User: The target is an RNA polymerase sigma-70 factor from Bacteroidota, possibly just one domain of it.

Target sequence: MKAYKELCHLFFHPLYRTAFAFIRSKESAEEIVSDVFIKLWQMRARIAEIDNLRVYLYTVTKNLSLKYITRQYKNPVTSLDAIPFEINVAFGTPEELCISADIVKRIQAAINELPPKCRIILQLVKEDGLRYKEVAAILHISELTVRNQLAIAVKKLGQSLPAYLQSSINNLRLAHK

Starting minibinder: MSERERERERERLRERIFRHLARILMEIHKLLAPDPEADPEGYERSRRFYIRKAEELADIAAQ

Co-folded model of the target and the binder:
């Protein structure tokens, strides 16, 4: 019981982000994660026997998300457009938030311009800390594809984000003159 | 207010702004840095780069 509650607390946000990447509906993504936890509860006596619980939970989340898309649209063209890049800026004075708002907006825009496969792989590796083998298993692709897609994402962001950051610095200097 | 008090108030403001910006720029670092296990030196260089940028922004904003 206590272990189950701790797993739910630990995995809610990562699994929500994964479901949202496919579904693009806040309410439906929450429903998917709820369904994942129901499946986990049904097998609760055997949780310790799962070799890689993280891979299991992400795989179930992806599969339920794809099933939802198929049922919802009857035309199963999957959209992998934007994955929310979540920077927590909820805390701060109005001045602090004003300084950071342009930077956050530029980061979000850059991530949203990534090809969808690159974007989900970047999230799983960089934000969620999954190993390449784990990502490959979850997405049912080769490790080479994971490495190549991650490299594309990092290259594209590396070409744009430092320049945007420098531009934000220069604009701040001009405003303080 | 004394000049010393003005300087201490400015330093407190700079530190608050720095902590806010450092938190945000560490998210960029996490996206772009190499794997810390495979390239620990590259990971540390990336971390220091974004910390220095947060310091630069905080210095400007606290002026």

Reply: All structures and effects described here are computed predictions, with no binding measurements behind them.

User: The first mutant changes the binder's I to V at position 24 and F to Y at position 49. I24, in the first helix, rests on target V89, while F49, in the second, has no steady partner. What happens?

Reply: The pair is predicted to strengthen binding and becomes the incumbent. V24 sits against target V104, Y49 grazes P162 and Q166, and binder L31 and L32 reach target I111 and P162. The smaller valine may let the helix settle better, though neither substitution is tested alone.

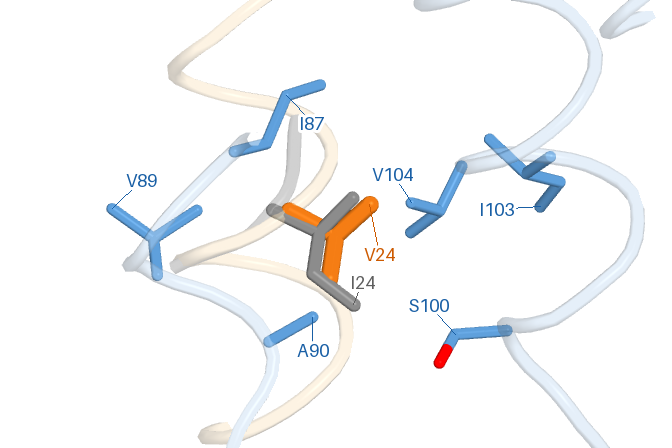
I to V at position 24 is shown near target V89 and V104, with the old side chain gray, the new one orange and target residues blue. Dashes in these pictures mark polar contacts in a single prediction; the text counts only contacts that most of the models share.

User: What about V to K at position 24, where the valine touches target V104?

Reply: The calculation strongly disfavors it. K24 reaches target V89 and V104, but binder I17, H20 and L31 lose contacts. A charge is probably costly in this nonpolar patch.

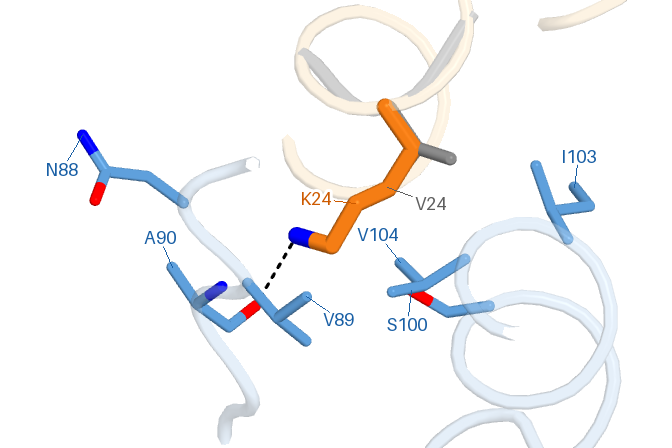
V to K at position 24 is shown with target V89 and V104.

User: Try R to K at position 23 with I to V at position 60. R23 hydrogen-bonds to the backbone of target F91, and I60, near the binder's end, lies against target L172, R173 and H176.

Reply: Predicted binding is about the same, so the incumbent stays. K23 touches target A90, and V60 keeps L172 and R173 but loses H176. The lost contacts seem dispensable.

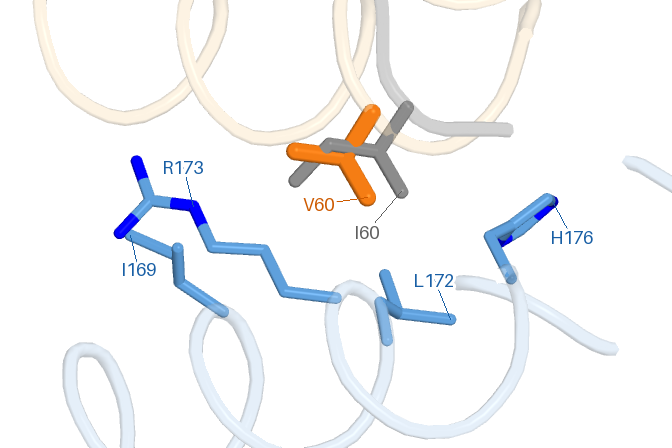
I to V at position 60 is shown with target L172, R173 and H176.

User: And L to E at position 13 with L to A at position 32? L13 brushes target E95, and L32 covers target L157, G158 and P162.

Reply: Expected affinity hardly moves, and neither is kept. E13 sits near the like charge of target E95, while A32 only skims V154, L157 and L161. The contacts do not explain why this costs so little.

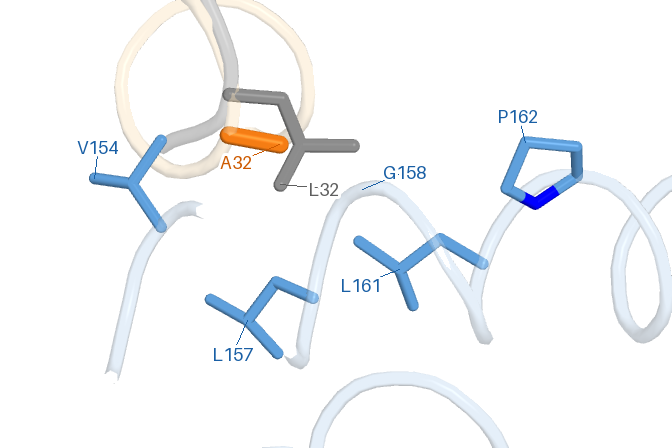
L to A at position 32 is shown with target L157, G158 and P162.

User: Next is L to A at position 31 with I to V at position 60. L31 nestles among target I111, L122 and L157, its backbone bonded to K126, and I60 meets target L172, R173 and H176.

Reply: This is a far poorer predicted binder, with no reliable placement on the target. Since V60 was tolerated in another pair, the likelier cause is removing a leucine that fills a hydrophobic pocket.

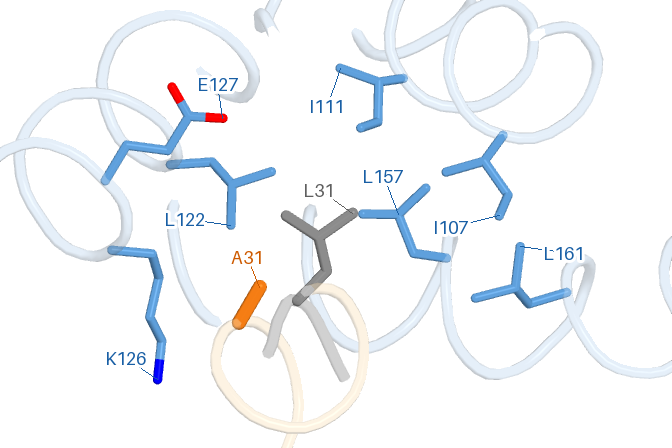
L to A at position 31 is shown with target I111, L122 and L157.

User: What of A to Q at position 33 with K to R at position 53? A33, in the binder's loop, makes a backbone hydrogen bond to target K126. K53 lies along target L165 and I169 and hydrogen-bonds to Q166.

Reply: Together they are predicted to impair binding severely. No dependable bound structure emerges, so contacts cannot show which is responsible.

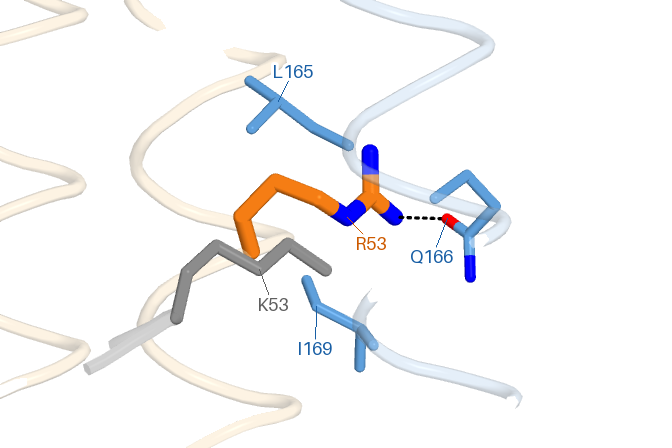
K to R at position 53 is shown with target L165, Q166 and I169.

User: How about E to L at position 27? E27 touches target I87 and sits near the like charge of target E127.

Reply: The calculation is indifferent, and the incumbent remains. L27 only brushes target I87 and V89, so removing the repulsion apparently is not enough.

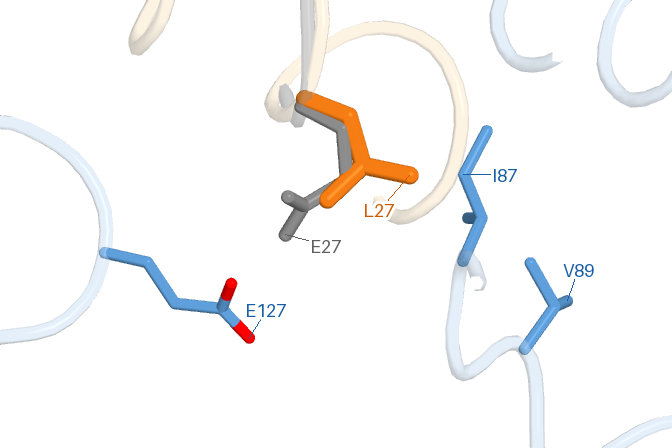
E to L at position 27 is shown with target I87, V89 and E127.

User: And Y to E at position 49, where the tyrosine grazes target P162 and Q166?

Reply: Predicted binding is essentially unchanged, so Y49 stays. E49 finds no steady partner, suggesting that this position contributes little.

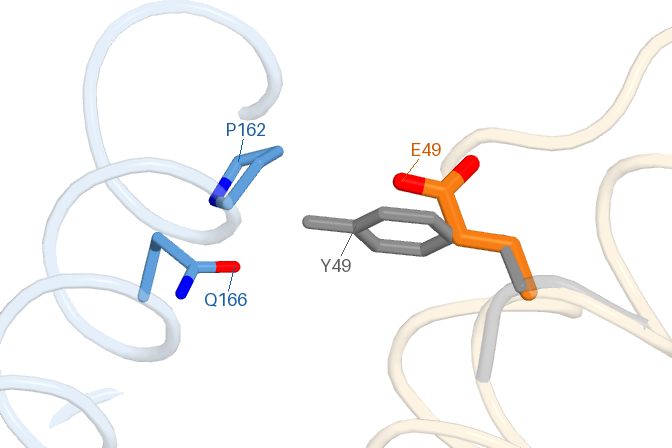
Y to E at position 49 is shown with target P162 and Q166.

User: Now E to Y at position 27, again replacing the glutamate beside target I87 and E127?

Reply: This is expected to enhance affinity, and it becomes the incumbent. Y27 contacts target I87, V89, I107 and I111 and hydrogen-bonds to E127. Its ring and hydroxyl probably suit a nonpolar surface with an acidic rim, in a way leucine cannot.

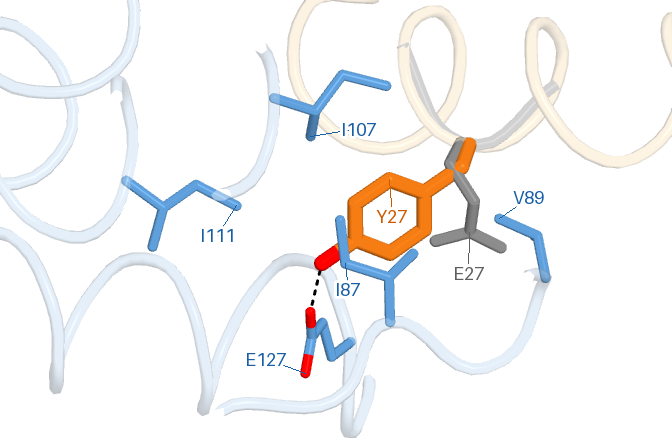
E to Y at position 27 is shown with target I87, I107, I111 and E127.

User: What does K to R at position 53 do alone? The lysine still meets target L165, I169 and Q166.

Reply: It leaves predicted binding about level and is not adopted. R53 keeps the nonpolar contacts but loses the bond to target Q166. That points to Q33 in the earlier collapse, although the incumbent has since changed.

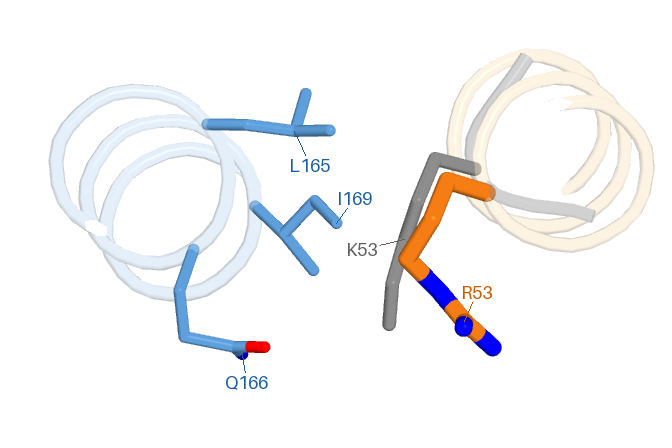
K to R at position 53 is shown with target L165, Q166 and I169.

User: Consider L to E at position 13 with L to H at position 21. L13 now has no steady contact, and L21 leans on target I99.

Reply: The calculation favors this mutant, making it the incumbent. E13 hydrogen-bonds to target T93, H21 touches I99 and S100, and binder V24 gains target I103. Polar side chains may suit this partly polar region, but the credit cannot be divided.

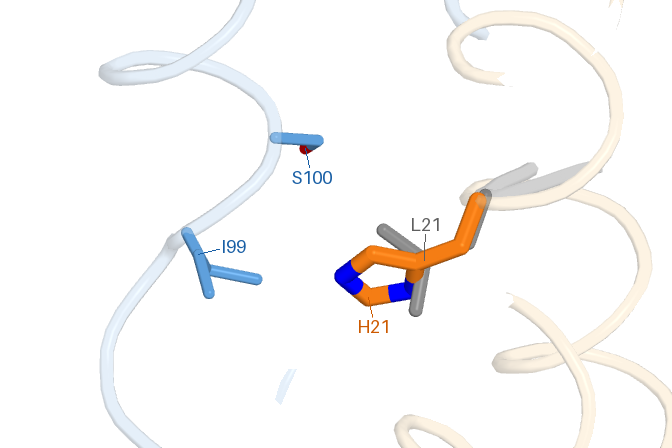
L to H at position 21 is shown with target I99 and S100.

User: What about R to M at position 23 with L to V at position 25? R23 now skims target N88 and A90, while L25 bridges target I103 and L165.

Reply: They are predicted to weaken binding. M23 finds target F91, but V25 retains only L165. Valine may be too short to span both target helices, though it is not tested separately.

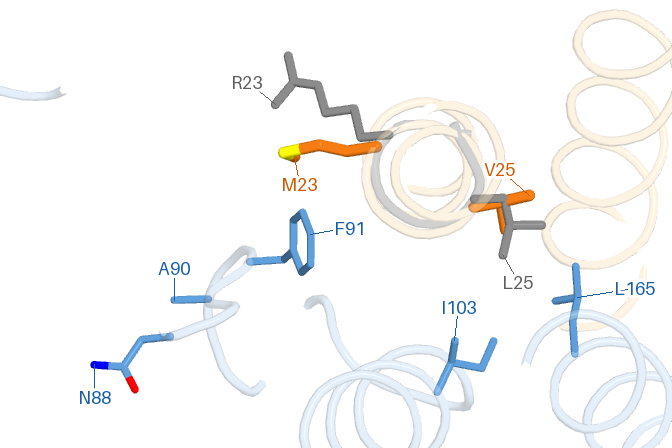
R to M at position 23 and L to V at position 25 are shown with target F91, I103 and L165.

User: Next, I to Y at position 28 with L to F at position 57. I28 sits against target I107 and L161, and L57 against target I99 and I169.

Reply: The pair is expected to reduce affinity sharply. Y28 adds target I103, and F57 trades I99 for L165, S168 and L172, while binder L25 and L32 lose contacts. Either ring might crowd the interface.

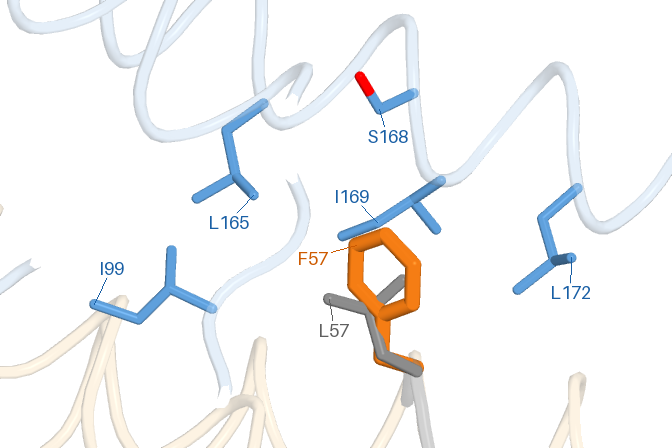
L to F at position 57 is shown with target I99, L165, I169 and L172.

User: And I to F at position 28 alone, starting from the same contacts with target I107 and L161?

Reply: It too is a much poorer predicted binder. F28 adds target I103 and L165, so touching more is no guarantee of fit. The space probably cannot hold a ring comfortably, which could also account for the Y28 result.

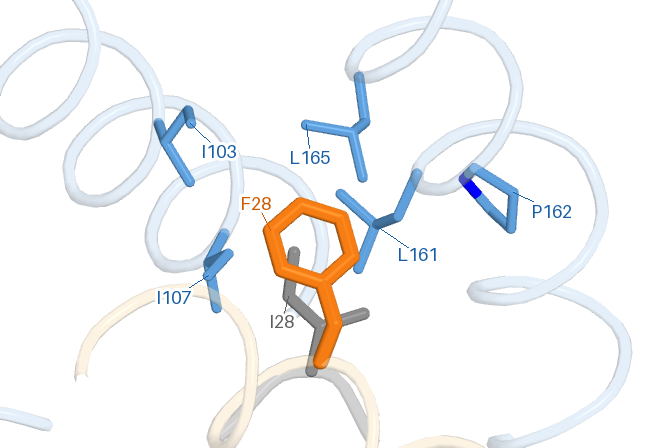
I to F at position 28 is shown with target I103, I107, L161 and L165.

User: How do H to F at position 21 and A to L at position 33 fare? H21 touches target I99 and S100, and the A33 backbone bonds to target K126.

Reply: The calculation disfavors them. L33 preserves the bond, but F21 leaves target I99 for S168 and L172, and binder V24, L25 and L31 each lose contacts. Added bulk at either site may disturb the first helix.

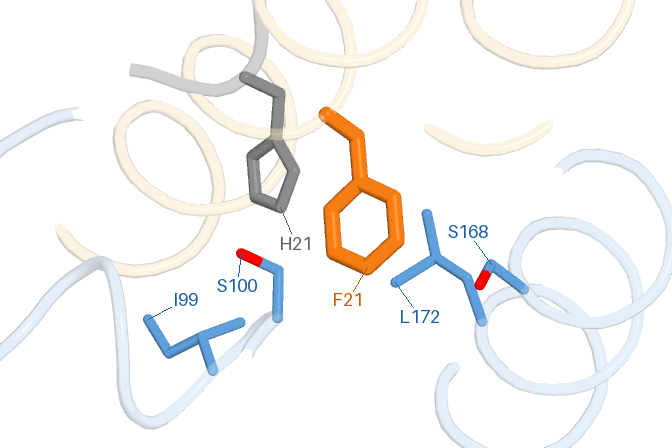
H to F at position 21 is shown with target I99, S100, S168 and L172.

User: Try I to V at position 28 with E to K at position 56. I28 meets target I107 and L161, and E56 forms a salt bridge with target R173.

Reply: This is predicted to impair binding. V28 keeps both partners, while K56 touches target I169 and brings a positive charge near R173. Repulsion is a plausible cause, although looser packing by valine may contribute.

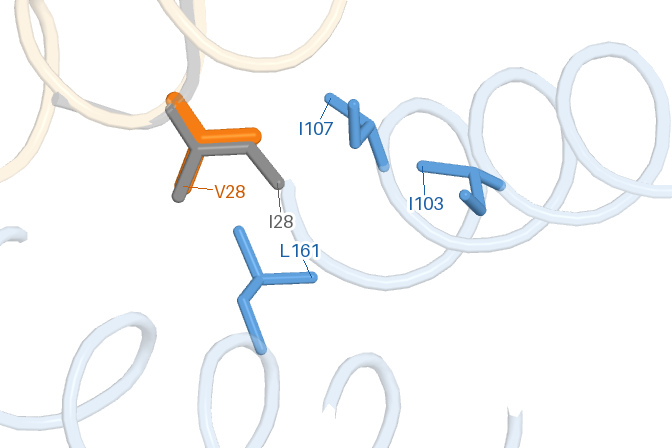
I to V at position 28 is shown with target I107 and L161.

User: What about Y to M at position 50, where the tyrosine rests on target L165?

Reply: Expected affinity falls steeply. M50 makes no steady contact, the binder shifts, and its L25, Y27 and L31 lose partners. The tyrosine likely braces the whole arrangement.

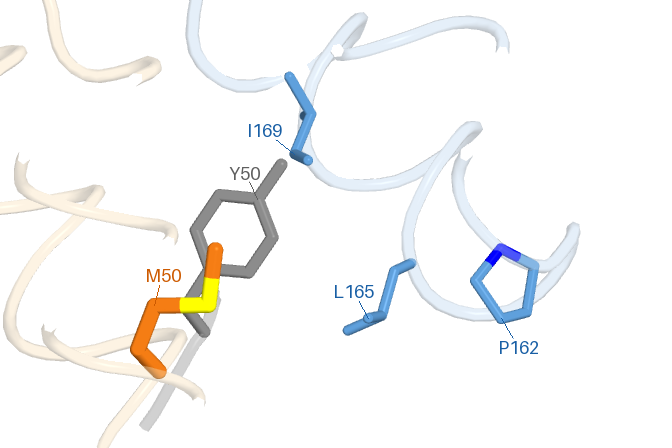
Y to M at position 50 is shown with target P162, L165 and I169.

User: And V to G at position 24 with L to E at position 32? V24 lies on target I103 and V104, and L32 on target L157, G158 and P162.

Reply: They are predicted to weaken binding greatly. The binder moves, G24 merely grazes target L97, and E32 loses P162. Glycine removes packing and can destabilize a helix, while glutamate puts charge on a nonpolar surface, so either could be responsible.

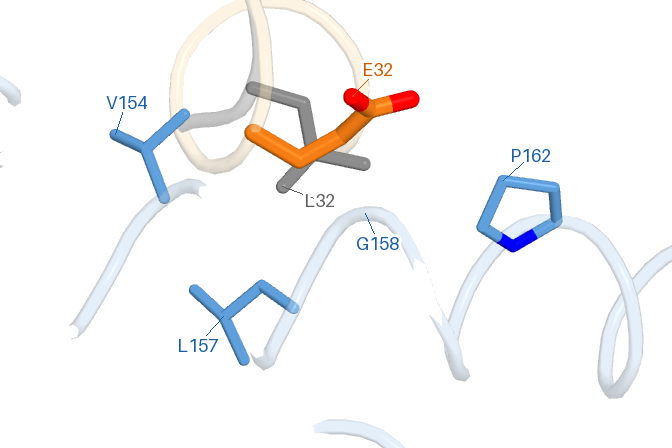
L to E at position 32 is shown with target L157, G158 and P162.

User: What of R to P at position 23 with V to I at position 24? R23 skims target N88 and A90, and V24 contacts target I103 and V104.

Reply: Predicted binding is much the same, and the incumbent holds. P23 brushes target F91, and I24 adds F91 and S100, while binder L25 loses target I103. These changes may offset one another, though the contacts do not explain why a helical proline is tolerated.

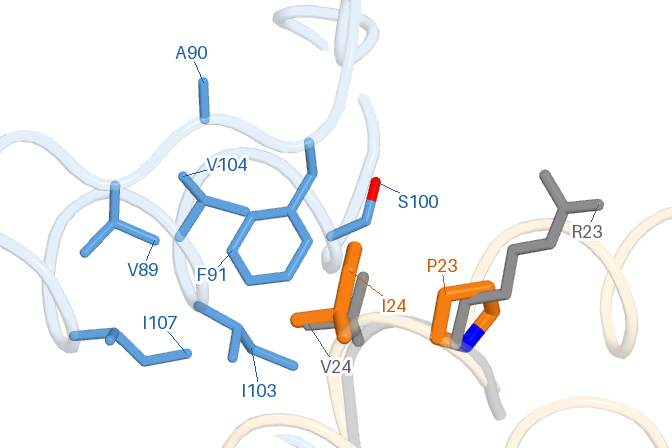
R to P at position 23 and V to I at position 24 are shown with target F91, I103 and V104.

User: Which design is best overall, and what does this target want?

Reply: The best carries E13, H21, V24, Y27 and Y49. It is a far better predicted binder than the start, with a confidently modelled interface.

Final sequence: MSERERERERERERERIFRHHARVLMYIHKLLAPDPEADPEGYERSRRYYIRKAEELADIAAQ

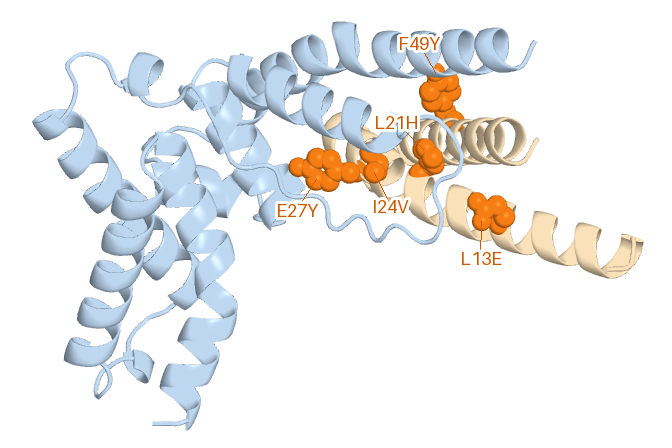
The final complex is shown with the target pale blue, the binder pale orange and the substituted side chains as orange spheres.

The predictions favor an aliphatic core on the binder's first helix: valine or isoleucine at 24 against target I103 and V104, L25 between I103 and L165, I28 against I107 and L161, and L31 against L122 and L157. On the second helix, they favor keeping Y50 on target L165.

Around that core, they favor binder Y27 reaching target E127, the E13 and H21 pair near target T93 and S100, and probably an acid at 56 facing target R173 and a small residue at 33. Binder positions 23, 49, 53 and 60 look more forgiving. The clearest things to avoid are lysine at 24, a ring at 28 and methionine at 50. Paired substitutions also caution against shrinking L25 or L31, glycine at 24 and charge at 32.